The target was an HK97 gp10 family phage protein from Crocosphaera watsonii.

Target sequence: MMSNNHELRLNIAEVNEVIKQAFVETALLYSAKNTEVISEVGAFSSHPDSDIVDNGILRSRQTLDFPGNTEADLYWPVEYAAYVHEGYIRRNGTVVTGRPWTELAAERLDINQTFSTLVDEGLE

Starting binder sequence: DEKLKKKIEKLLKKLEKKAEKEQKKREKKEKKKKKKDALRAIIFYAMYKVIAAKSLLKKLEKSEDPSDKKYKMVATLVKSMYDDLN

Co-folded model of the target and the binder:
């Protein structure tokens, strides 16, 4: 028996499929983590008593696409999203601190380690 | 054995360099789009191919039966990943 847990069996097509599935699953987990972060009250210390999704539009329009199978494109087609993410300066000069939820989500998920674990599991 | 491992490591370095170049190209393109349409977070498959290839090499090194045939297959896979980047 040559297919036990400690012996790597390499079929290039099978390995590529494992890697593709791990990539897709990682993107799905990252999308879910973004939803969690934008819904969490106090996720950002600059806004300790609020979440980002008071009216739910940002969450409801969150979209995950896989263009050309070469990338995962997670996006929010909401005109105010970039201002909330990056921060901005009001007309009166007041600075509104950014809440970069995509960066926090990537950090909390540990996105690269999650992918590596999924690849390792799929090659077992 | 050690010759094949060093060949794989050289190929991985080339793959990583090419994947980083592609990522920078895509990041420039997305910066142009970001201000017009939407906030975007892009995950680039090319960089995850590098991560996967490193994991495969590490797994082969820990294998109870590491053979030149297995190393040659990993080298072929890494070369294929490199050639697929455009």
């Amino acid at each position: 028996m040559m297919s036990n847990n400690h012996e790597l069996r390499l079929n290039i097509a099978e390995v590529n499929e494992v890697i593709k599935q791990a990539f897709v699953e990682t993107a799905l987990l990252y999308s879910a983590k973004n939803t969690e972060v934008i819904s969490e009250v106090g996720a950002f210390s600059s806004h300790p008593d609020s979440d980002i999704v008071d009216n739910g539009i940002l969450r409801s329009r969150q979209t995950l696409d896989f263009p050309g199978n070469t990338e995962a494109d997670l996006y929010w087609p909401v005109e105010y999203a970039a201002y909330v993410h990056e921060g901005y300066i009001r007309r009166n000069g007041t600075v509104v601190t950014g809440r970069p939820w995509t960066e926090l989500a990537a950090e909390r998920l540990d996105i690269n380690q999650t992918f590596s674990t999924l690849v390792d599991e799929g090659l077992e | 054995d050690e010759k094949l491992k060093k060949k794989i490591e050289k190929l991985l370095k080339k793959l990583e360099k090419k994947a980083e170049k592609e990522q920078k190209k895509r990041e420039k393109k997305e910066k142009k789009k970001k201000k017009k349409d939407a906030l975007r977070a892009i995950i680039f498959y090319a960089m995850y191919k590098v991560i996967a290839a490193k994991s495969l090499l590490k797994k082969l090194e820990k294998s109870e039966d590491p053979s030149d045939k297995k190393y040659k297959m990993v080298a072929t896979l890494v070369k294929s990943m490199y050639d697929d980047l455009n």

Everything said here about structures and binding came from computational prediction, not from measurement.

We began with F44L, which was predicted to bind far worse than the starting design, our baseline. F44, on the binder's strand, had only grazed target F23, T70 and E71, yet with leucine the binder could no longer be placed reliably. Such light contacts did not explain the loss; perhaps the ring supported the binder's own fold.

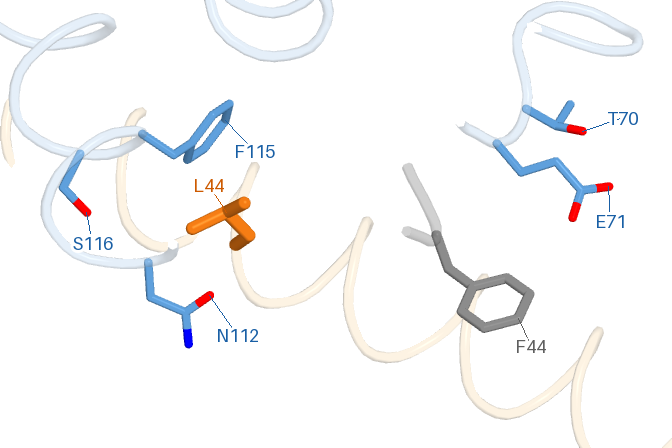
F44L laid onto the earlier pose near target T70, E71 and F115, with the old side chain gray, the new one orange and target residues blue. Here and below, any dashes link polar atoms that lie close in one sampled model; the text follows the consensus of the predictions, so the two can differ.

For K79D, the affinity prediction was a steep decline. K79, in the binder's third helix, had no stable contact with the target, but the mutant lacked a dependable binding pose. Reversing the charge may have disturbed the binder itself, though the contacts could not tell us.

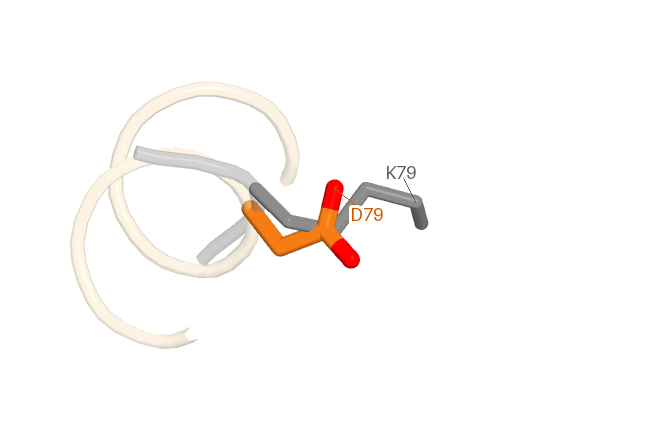
K79D, with no target residue near enough to draw.

We introduced A41V, and what we got was an improvement in predicted binding. This strand position kept its backbone hydrogen bond to target L74 and its contact with T102, though not, in this model, with Y30. Binder R40 also gained packing against target D73. Valine's branched side chain favors strands, so it plausibly steadied the pairing between the proteins. A41V joined the baseline.

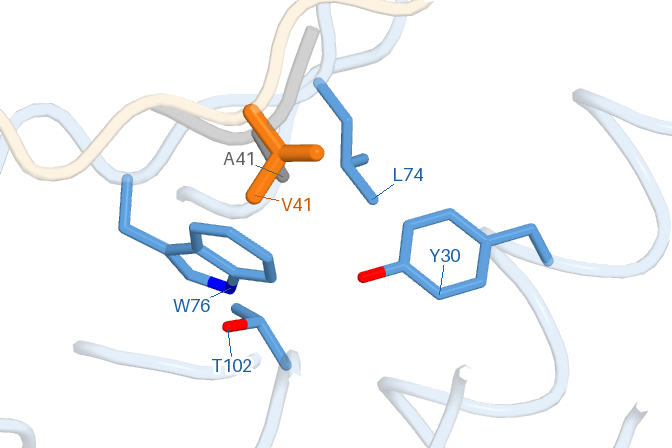
A41V among target Y30, L74, W76 and T102.

As a result of Y45A, computed affinity fell sharply. In the binder's second helix, Y45 had rested against target I19, K20, F23 and T70. Alanine kept F23 and T70, including the backbone hydrogen bond to T70, but could not reach I19 or K20, which probably left that surface uncovered. Binder K59 also lost its salt bridge to target D120.

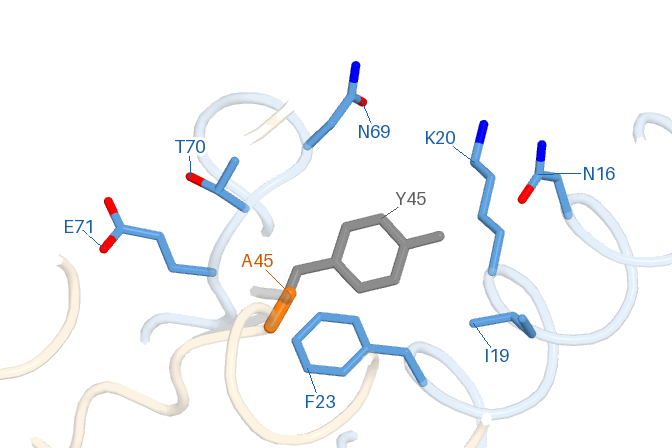
Y45A beside target I19, K20, F23 and T70.

Against the baseline, S80G was predicted to bind better. Neither serine nor glycine at this third-helix position held a lasting contact with the target, and glycine usually destabilizes helices, so the gain had no evident explanation. We carried it forward, and the baseline became A41V/S80G.

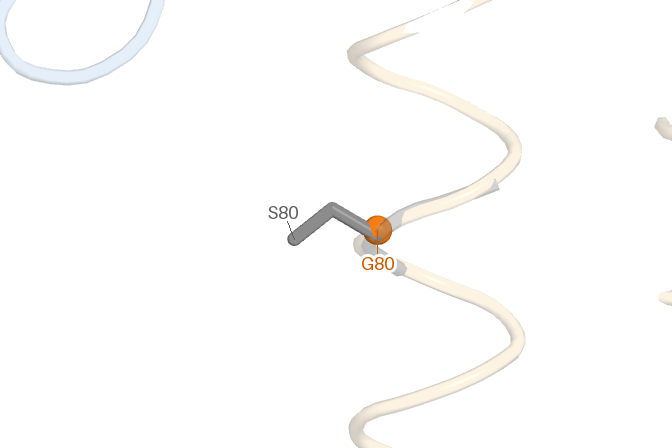
S80G, with no target residue within drawing range.

The affinity forecast for I42V was a decline. On the binder's strand, isoleucine had touched target E71; valine touched both E71 and D73, while binder L77 lost target I12. Both side chains suit a strand, and the local contacts offered no clear reason for the drop.

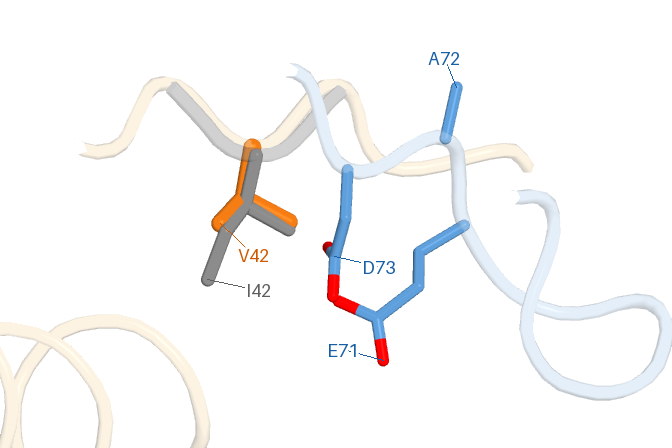
I42V alongside target E71, A72 and D73.

Introducing L56F brought a decline in modelled binding. In the binder's second helix, leucine had met target L123, and phenylalanine added V15, I19 and V119. Those greasy neighbors looked like suitable company, but the rigid ring may have fitted between the helices less comfortably than leucine.

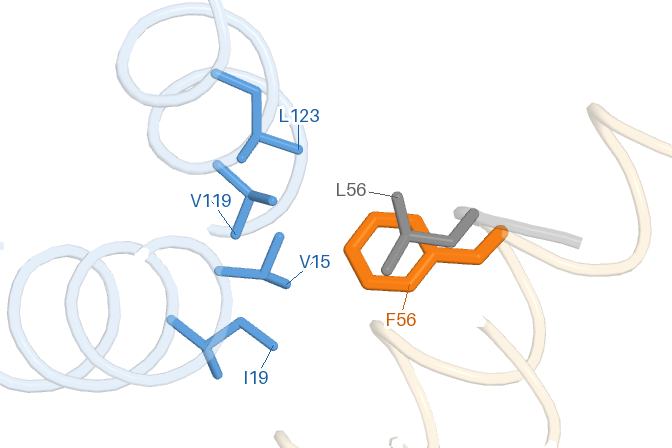
L56F among target V15, I19, V119 and L123.

With Y48W, predicted affinity dropped steeply. Y48, also in the second helix, had nestled against target F23, I111 and F115 while hydrogen bonding to N112. Tryptophan kept the hydrophobic partners and added T26, but gave up that bond, and binder Y45 lost its hydrogen bond to the backbone of target K20. The site seemed to suit tyrosine's particular pairing of ring and hydroxyl.

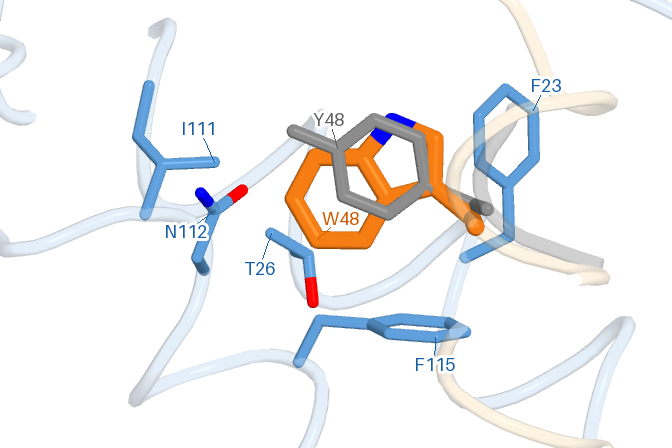
Y48W with target F23, T26, I111, N112 and F115.

Compared with the baseline, K59Y was expected to bind much worse. The second-helix lysine had formed a salt bridge with target D120. Tyrosine instead lay against target H6, E7, L8 and L123, and binder K62 picked up H6. These new contacts near the target's N-terminus apparently could not replace the charge pair.

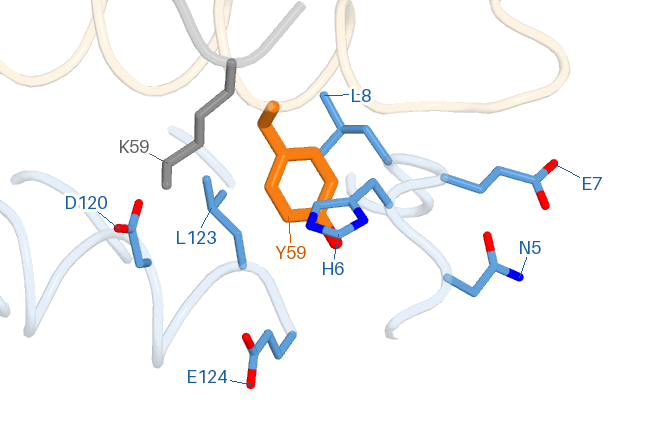
K59Y near target H6, E7, L8, D120 and L123.

The computed verdict on I43W was a large loss of affinity. From the binder's strand, isoleucine had pressed against target F23 and Y30, with a backbone hydrogen bond to A72. Tryptophan kept all this and added packing with A27, A72, L74 and I111, while binder R40 lost its packing against target D73. The bulky ring probably crowded a pocket that isoleucine already filled.

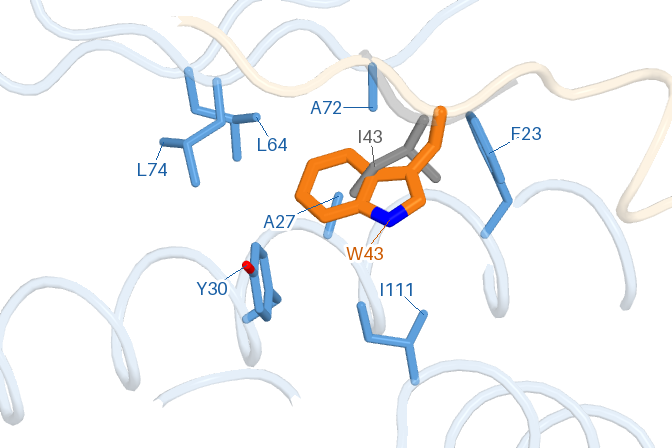
I43W surrounded by target F23, A27, Y30, A72, L74 and I111.

When we introduced Y45M, we got a severe decline in predicted binding. Like alanine, methionine held on to target F23 and T70 but let go of I19 and K20, including tyrosine's hydrogen bond to the K20 backbone. A flexible hydrophobic chain seemed no substitute for the broad ring and its polar tip.

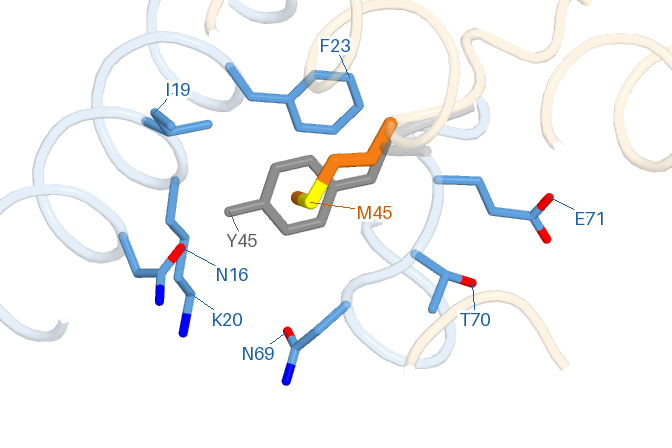
Y45M next to target I19, K20, F23 and T70.

Following Y45R, modelled affinity also plunged. Arginine kept only target T70, losing F23 as well as I19 and K20, and binder I43 slipped away from target Y30. All three replacements had thus abandoned I19 and K20, suggesting that tyrosine's shape mattered more than length or hydrophobicity alone.

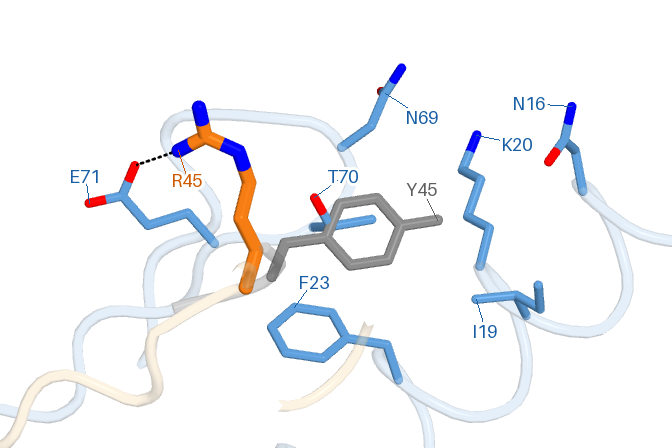
Y45R facing target I19, K20, F23 and T70.

Relative to the baseline, D37N was predicted to bind worse. In the loop before the binder's strand, aspartate had only skimmed target W76, P77 and V78. Asparagine gained a backbone hydrogen bond to V78 and a contact with E79, while binder L77 lost target I12. Removing a negative charge near a glutamate might have been expected to help, so the local chemistry left this result unexplained.

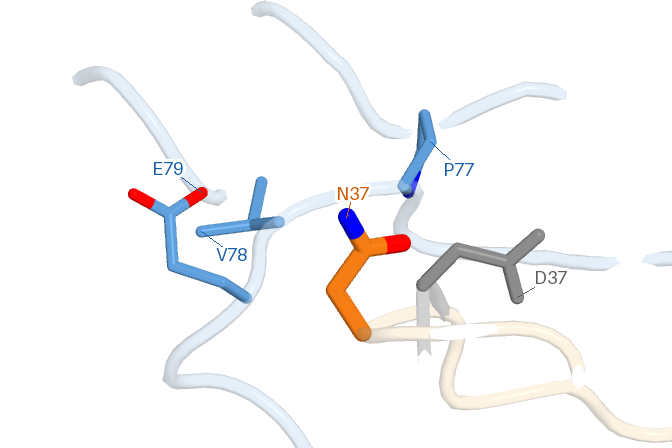
D37N by target P77, V78 and E79.

For M81I, the affinity calculation showed a decline. Methionine, in the binder's third helix, had lightly brushed target N16 and I19; isoleucine made no persistent contact, although binder L77 now reached I19. A shorter, branched side chain may have suited this helical position less well.

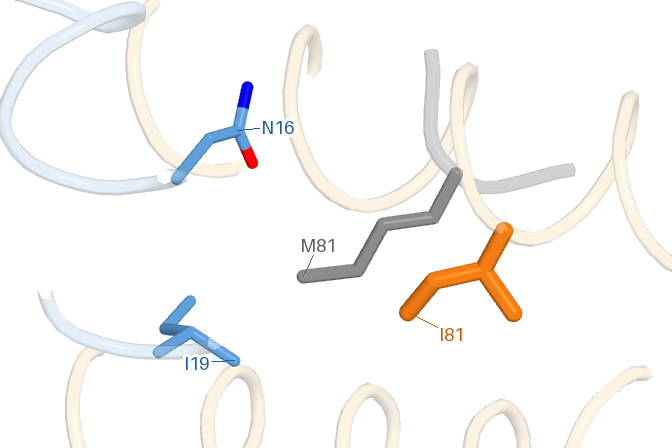
M81I opposite target N16 and I19.

Putting in A38L gave us weaker predicted binding. Alanine, in the binder's loop, had sat against target P77. Leucine added Y75, but binder L77 again lost target I12. The extra bulk may have nudged the binder out of position, though that distant contact had also vanished in unrelated steps.

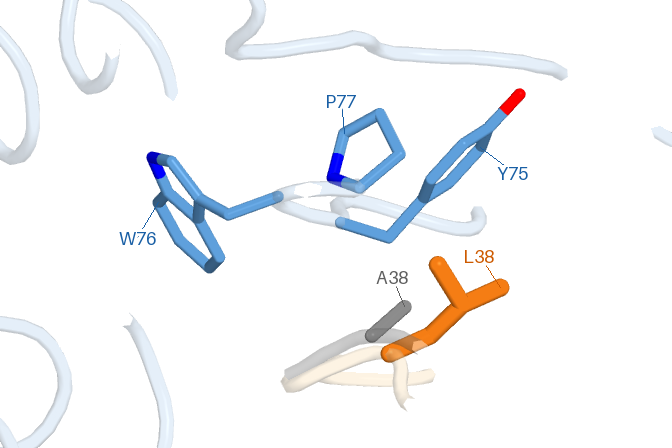
A38L against target Y75, W76 and P77.

As a consequence of R26W, expected affinity decreased. Arginine, in the binder's first helix, had made a salt bridge with target E71, which tryptophan scarcely reached. Binder R40 and L77 also lost packing against target D73 and I12, respectively. Losing a positive charge beside this acidic strand was the likeliest cause.

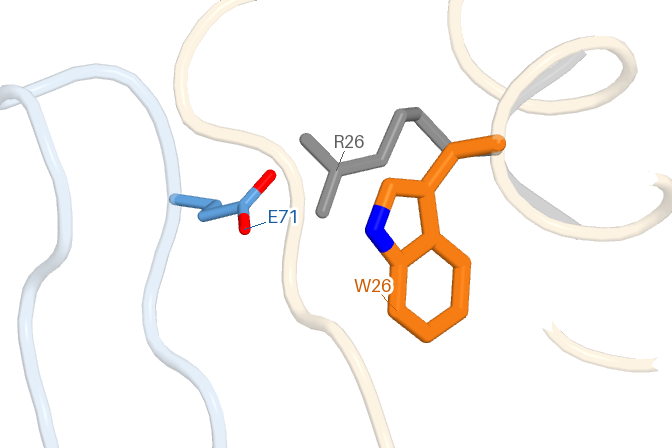
R26W near target E71.

The best design overall was therefore A41V/S80G. It was predicted to bind far better than the starting design, and its interface was modelled with confidence.

Final binder sequence: DEKLKKKIEKLLKKLEKKAEKEQKKREKKEKKKKKKDALRVIIFYAMYKVIAAKSLLKKLEKSEDPSDKKYKMVATLVKGMYDDLN

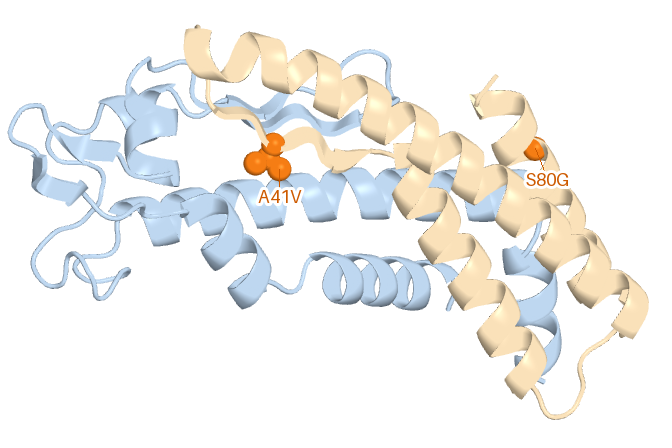
The final complex, with the target pale blue, the binder pale orange and the mutated positions as orange spheres.

So what did this target want from a binder? The predictions favored a strand whose residues 39, 41 and 43 formed backbone hydrogen bonds with target W76, L74 and A72. Its side chains were best kept hydrophobic and moderate in size: valine at 41, touching target T102 and, in the final model, Y30, and isoleucine at 42 and 43. In the binder's second helix, they favored tyrosines at 45 and 48, both contacting target F23 and hydrogen bonding to the K20 backbone and N112, respectively, with leucine at 56 against target L123. Positive charges at binder 26 and 59 suited target E71 and D120. Binder R40 paired with target D73, and binder L39, I51, A52 and L77 added hydrophobic contacts, although none of these was varied.

The predictions argued against replacing either tyrosine, trading salt bridges for aromatic rings, or adding bulk at binder 38, 43 and 56, where more contacts came with weaker computed binding. They also favored keeping binder D37, F44, K79 and M81, and having glycine at 80, all positions that mattered despite little or no contact with the target.